# Fitting a nanobody to a DUF2520 domain-containing protein

A methionine lies on a helix of the target, a DUF2520 domain-containing protein, at a site it shares with leucines, isoleucines, glutamates and a mostly polar loop. What should a nanobody offer such a surface?

Target sequence: TRVGVQQRPMCIRASAASVVSSNLVLGLINTSVTYLIQCGFTEKMAIEALYPLIEFNIRNIKEKGIIESLTGPVERCDISTIKGHCEVLSDEDRALYMLLSKNVLEIAMLKNINRDYSELEKYLGES

Starting nanobody: QVQLVESGGGLVQAGGSLRLSCAASGSQFSKYIFGWYRQAPGKERELVAAISRRSGLAYYADSVKGRFTISRDNAKNTVYLQMNSLKPEDTAVYYCAARTTKDAPLYWGQGTQVTVSS

In silico complex, binder last:
């Protein structure tokens, strides 16, 4: 259990936000590197391949915000691509992928206000 | 089944501010994306701002970015639109709307008139 934090809930919330946006992102990058290594990359080559994608994402967020930066299969409501990814992920990585995709769906619904995401929400386990 | 009641509209001079409120009925508040739409005479209704079911993330039309702020208070079942630096072009009837994952809102309020004089 966490230590009882009575006096600074906003400070703890900010600390959690920092960890999510920095340290936990390293966890996601490590997972991505791991799959690239399984495809024959060295660690160095995997990082070099991922770096432009990461850099563009960060720059886009700063320049145009989270909503307008979103791309990919959740944004496009592309369930078949998501299923294909889930078939090659380990059980733990799949669980994480699906949970993060639920968060990404919230962004997609604001980006594409006129797109029907109901089928994707059901697939991801939200109602 | 869900009723939305807007308030806070009125007449204001250019450069002024108004805060619109949208009170939503029922315990289903957290399941909806809420949006503010506006309709000026002779024009089609347009989305002005929308807020996610999980508070904090908001969309704004280009015409209002930096001037308007949407927010929600889940404890009070209320959505707000803070409108600053108002322009005559903002004159319109403003509607609150509730949407699920479908491609269109399910529920609409009656609207509240905002008139910005020069």

Numbering runs sequentially along each chain, with no antibody scheme. All structures and binding effects here are computed and would need experiments to confirm them. Each variant is made from, and compared with, the working design, the best so far. Replaced residues are always the binder's, and the residues they touch are the target's.

## I33M/R53I/Y59G

Binder I33, in CDR1, rests on that methionine, M109. In CDR2, R53 forms salt bridges with target E106, E121 and E126, while Y59 grazes I67 and L110. What happens when all three change?

The variant ranks lower. The pose shifts, M33 lies against L110, and I53 finds no steady partner. Binder S52 and R54 gain polar contacts with E106, but these probably cannot make up for the lost salt bridges.

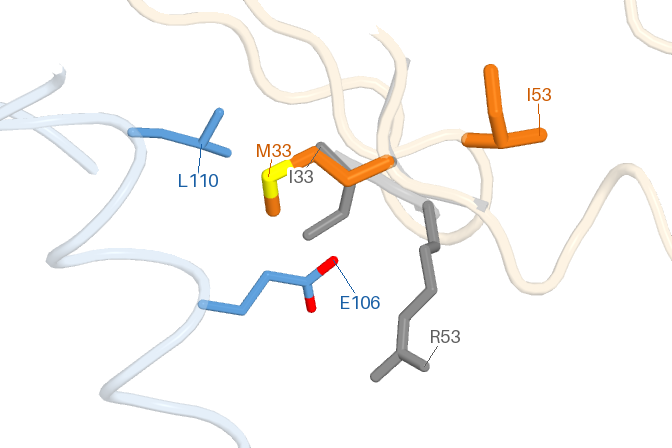
R53I and I33M near target E106 and L110, with the old binder laid onto the new pose, old side chains gray, new ones orange and target residues blue. In every panel, a dashed line is a polar contact in that particular model; only those that persist from model to model count as bonds in the text.

## R99D

R99, in CDR3, lies against target I113 and hydrogen-bonds to the backbone of M109, I113 and R115. Can aspartate stand in?

This replacement ranks far lower and yields no reliable pose. Arginine donates hydrogen bonds to backbone carbonyls, which a short, negative aspartate would likely repel.

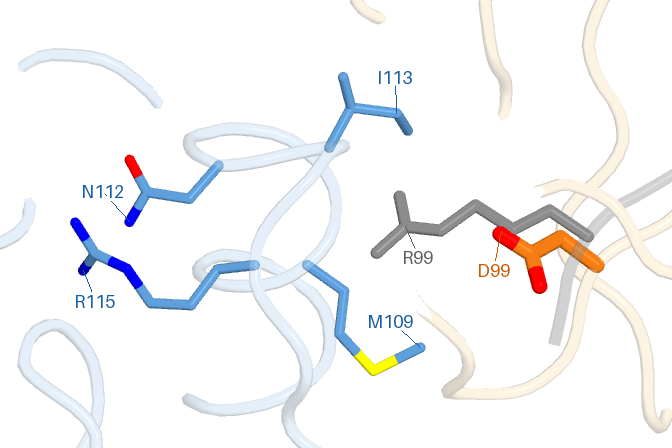
R99D with target M109, N112, I113 and R115.

## I33F/R54M/R99P

I33 touches target M109, R54 hydrogen-bonds to N103 and leans on E106, and R99 holds the backbone around I113. How do three nonpolar replacements fare?

They rank far lower, and the binder cannot be placed with confidence. Proline donates no hydrogen bonds and may distort CDR3, though the other replacements could share the blame.

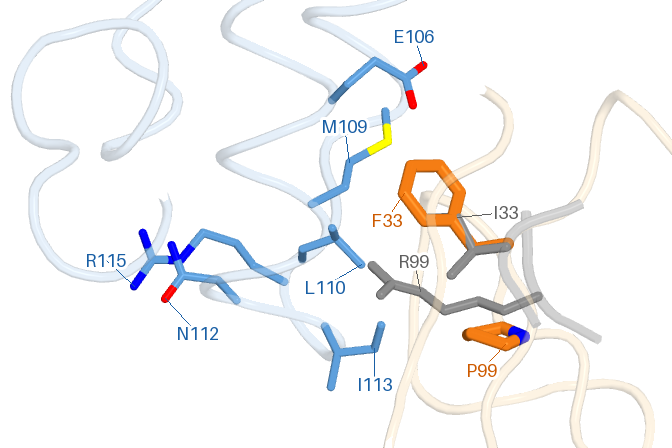
R99P and I33F with target E106, M109, L110, I113 and R115.

## I33L

I33 has just one partner, target M109. Does moving its branch one carbon outward matter?

It does: the variant ranks higher and becomes the working design. L33 reaches M109, L110 and I113 together, although binder S52 and D103 each lose some packing. Leucine's shape seems to suit this hydrophobic patch.

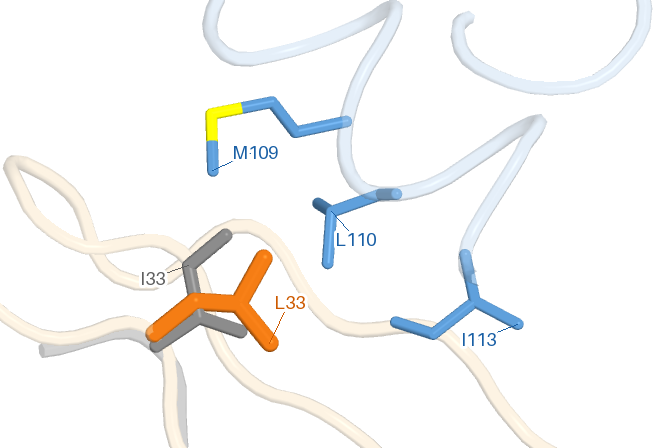
I33L with target M109, L110 and I113.

## Y32N/S52T/A104G

Y32 in CDR1 and A104 in CDR3 have no lasting target contact, and S52 in CDR2 only brushes E106 and L110. Are they free to change?

Together the replacements rank far lower, with no dependable pose. The contacts do not explain this; perhaps these residues support the loops' shapes.

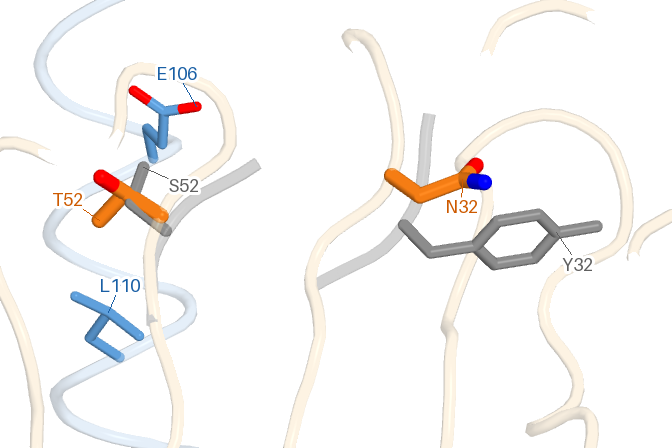
S52T and Y32N with target E106 and L110.

## L57I/T101E/D103E

L57, in CDR2, covers target I67, I107 and L110. In CDR3, T101 touches M109, pairs backbones with Y117 and hydrogen-bonds to S118 and E121, while D103 lies against R115 and D116. What do an isomer and two glutamates bring?

The result ranks lower. I57 loses I107, and E103 trades R115 for N114. E101 keeps the backbone pairing but gives up the other hydrogen bonds and brings negative charge close to E121, a plausible penalty.

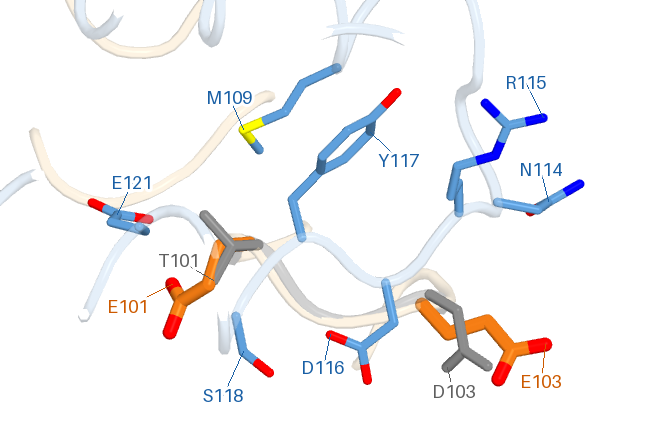
T101E and D103E with target M109, N114 through S118, and E121.

## L33F/R54Y/R99S

L33 spans the hydrophobic patch, R54 now forms a salt bridge with target E106, and R99 bonds to the backbone around I113. Suppose two rings and a serine take over?

That combination ranks far lower. F33 exchanges I113 for E106, Y54 touches E106 without a salt bridge, and S99 has no steady contact. Serine is probably too short to reach, though its share of the loss is not isolated.

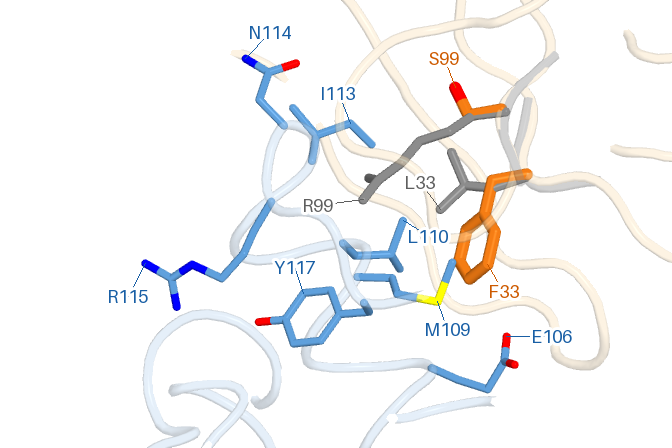
L33F and R99S with target E106, M109, L110, I113 and R115.

## R53I/R99K/D103T

R53 rests on target M109 and pairs with E106 and E121, R99 bonds to the backbone around I113, and D103 sits near the like-charged D116. Where does this set land?

It ranks far lower than the working design. I53 disengages, K99 keeps a backbone hydrogen bond only to I113, and T103 lies along N114, R115 and D116. Removing the positive charge between the glutamates is a likely cost.

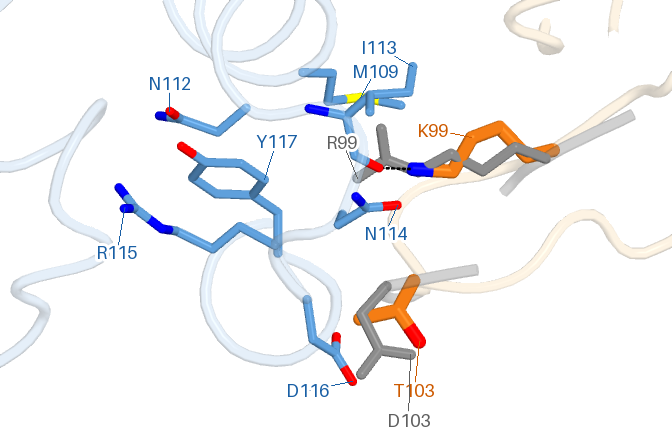
R99K and D103T with target M109 and N112 through Y117.

## L33R/Y59F/D103E

L33 contacts target M109, L110 and I113, Y59 skims I67 and L110, and D103 meets R115 and D116. Can position 33 carry a charge in this company?

The variant ranks about level, so the working design stays. R33 keeps M109 and forms salt bridges with E106 and E121, F59 reaches I113, and E103 touches N114. Meanwhile binder R53 loses M109 and E121, and R99 its bond to M109, so gains and losses may cancel.

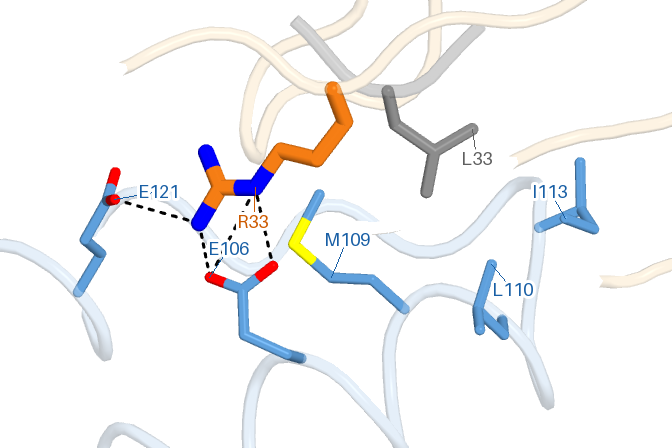
L33R with target E106, M109, L110, I113 and E121.

## S52L/Y59V/T100F

These residues make only glancing contacts: S52 with target E106 and L110, Y59 with I67 and L110, and T100, in CDR3, with M109. What comes of making them more hydrophobic?

The design ranks far lower, and no trustworthy pose emerges. Added bulk at 52 or 100 might crowd the interface, but that remains a guess.

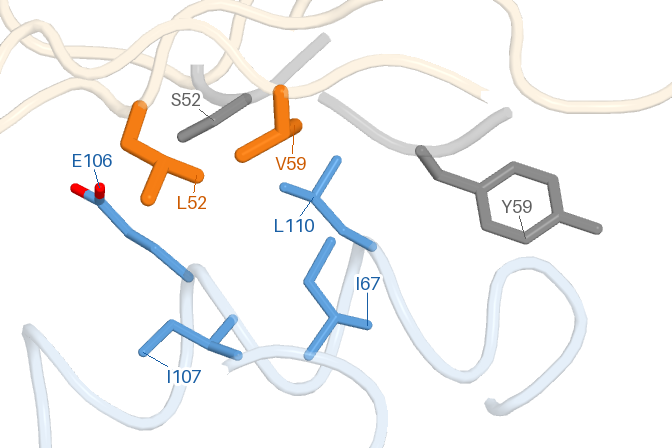
S52L and Y59V with target I67, E106, I107 and L110.

## I51F

I51, in CDR2, scarcely reaches target L110. Does a ring make a difference?

Phenylalanine ranks lower. It is no more engaged with L110, while binder Y59 and D103 actually gain packing. The contacts leave the drop unexplained; strain within the nanobody is one possibility.

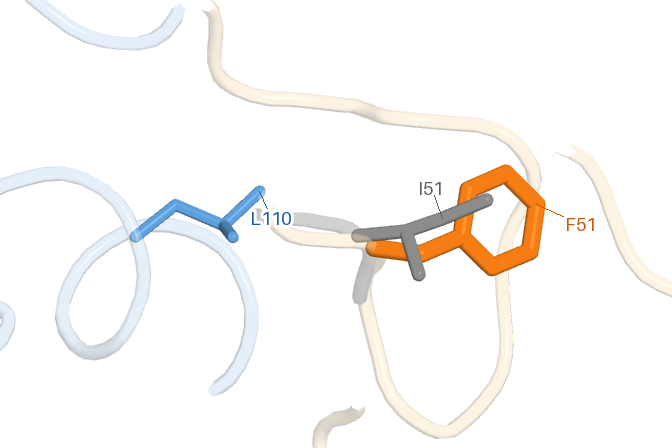
I51F with target L110.

## L57R

L57 sits against target I67, I107 and L110. How does a longer, charged side chain do there?

Arginine ranks lower. It merely grazes I66, I67 and L110, which suggests that this nonpolar surface suits leucine and offers a charge no partner.

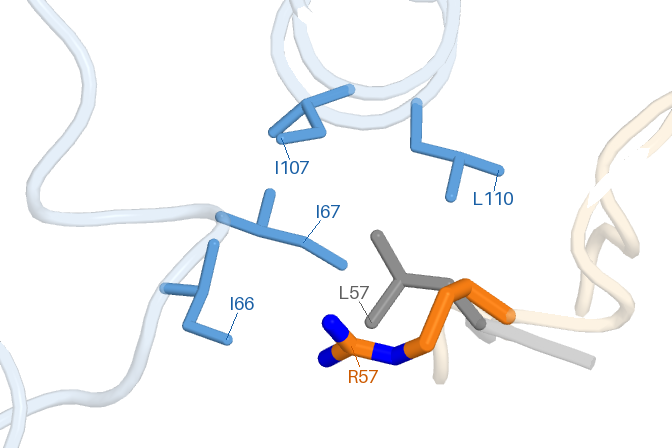
L57R with target I66, I67, I107 and L110.

## L57I/R99H/T101V

L57 covers that same surface, R99 bonds to the target backbone around I113, and T101 hydrogen-bonds to S118 and E121. Will chemical relatives serve?

The trio ranks lower. I57 again loses I107, H99 touches I113 without hydrogen bonds, and V101 keeps its packing and backbone pairing but lacks threonine's hydroxyl. Any of these losses could contribute.

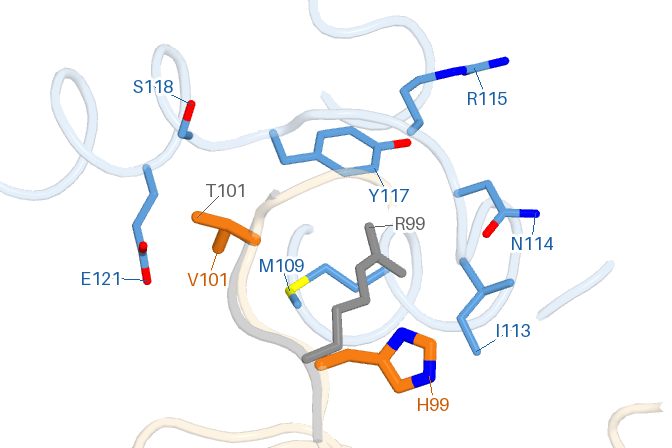
T101V and R99H with target M109, I113, R115, Y117, S118 and E121.

## S55L/R99K/D103N

S55, in CDR2, has no regular partner, R99 bonds to the backbone of target M109, I113 and R115, and D103 lies against R115 and D116. What is the net effect?

This variant ranks higher and is carried forward as the working design. L55 settles on target N103 and E106, and binder R53 and R54 gain backbone hydrogen bonds with E106. K99 holds only I113, binder L57 loses I67, and the binder's new N103 touches D116 without a like charge.

Added packing and reduced repulsion may both help, but neither is isolated. Since R99K also appears in a much lower-ranked variant, lysine seems tolerable in this setting without being a demonstrated gain.

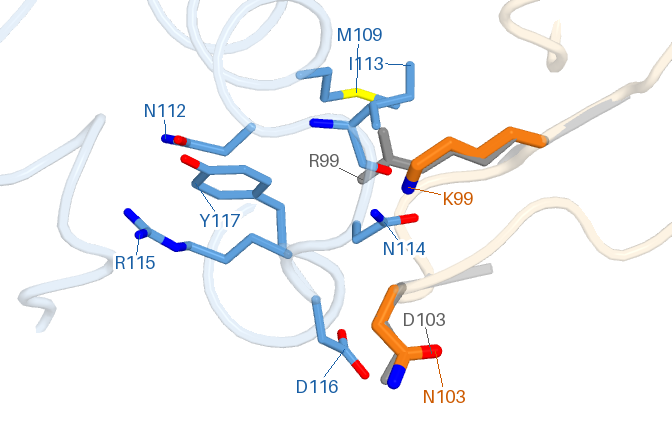
R99K and D103N with target M109 and N112 through Y117.

## L33Y

L33 still lies across target M109, L110 and I113. What about tyrosine, with its ring and hydroxyl?

The replacement ranks lower. Y33 keeps M109 and hydrogen-bonds to E106 but leaves L110 and I113, and binder S52, R53 and R54 each lose a contact. The new bond apparently does not repay these losses.

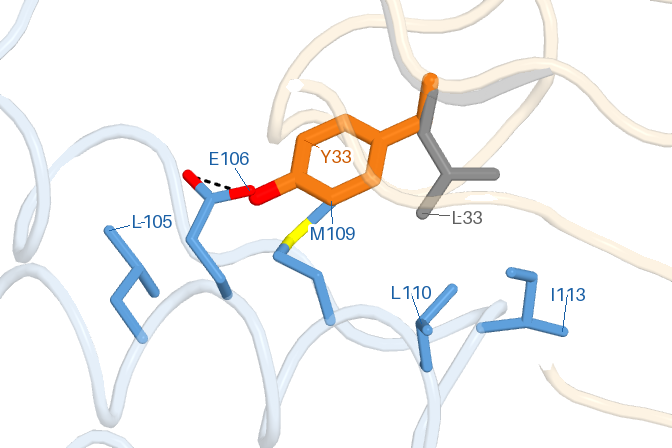
L33Y with target L105, E106, M109, L110 and I113.

## R53K/A58M/N103D

R53 rests on target M109 and bridges E106 and E121, A58 in CDR2 brushes I67 and L110, and binder N103 touches D116. How do lysine, methionine and a return to aspartate compare?

They rank far lower. K53 keeps the salt bridge with E121 but loses M109 and its polar bonds to E106. M58 adds no packing, and D103 again puts like charge beside D116. Both the reduced network and that repulsion plausibly matter.

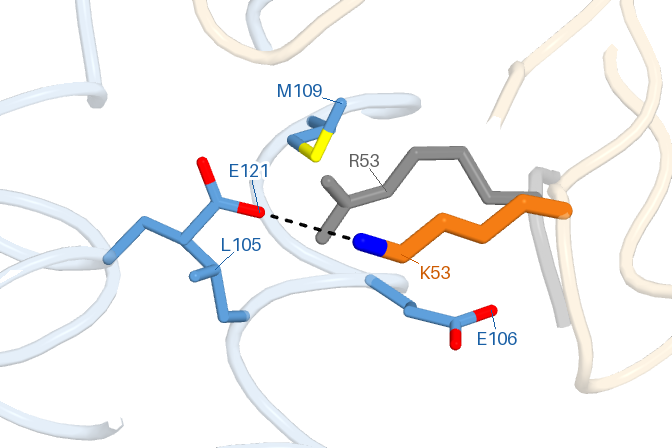
R53K with target L105, E106, M109 and E121.

## What does this target want?

The best design overall carries I33L/S55L/R99K/D103N. It ranks far higher than the start, and its interface is predicted with moderate confidence.

Final sequence: QVQLVESGGGLVQAGGSLRLSCAASGSQFSKYLFGWYRQAPGKERELVAAISRRLGLAYYADSVKGRFTISRDNAKNTVYLQMNSLKPEDTAVYYCAAKTTKNAPLYWGQGTQVTVSS

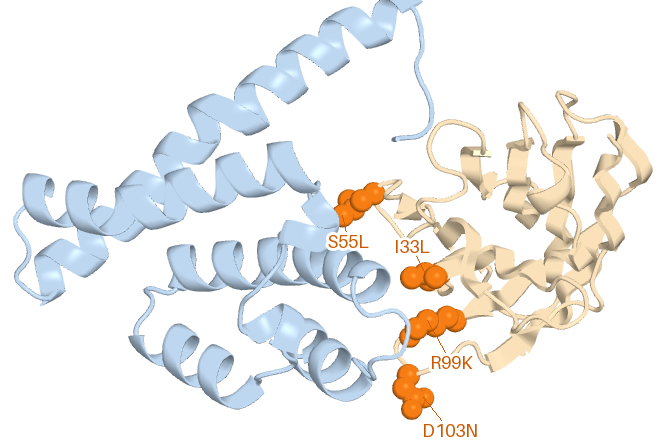
The whole final complex, with the target pale blue, the binder pale orange and side chains that differ from the start as orange spheres.

The predictions favor leucine at binder position 33, across target M109, L110 and I113, and at 57, against I107 and L110. Single replacements support both choices. Leucine at 55, against the helix, and neutral asparagine at 103, beside target D116, are favored as part of a combination.

For polar contacts, they favor arginines at binder 53 and 54 facing target E106, with 53 also reaching E121, and threonine at 101, pairing with the Y117 backbone and hydrogen-bonding to E121. This evidence also comes from grouped replacements. Position 99 appears to need a long, positive hydrogen-bond donor, arginine or lysine, for the target backbone at I113.

They disfavor aspartate at 99, arginine at 57 and aromatic rings at 33 or 51. Less directly, they count against losing R53 or placing acids beside target D116 and E121. Even binder positions with little target contact, such as 51 and 52, call for caution.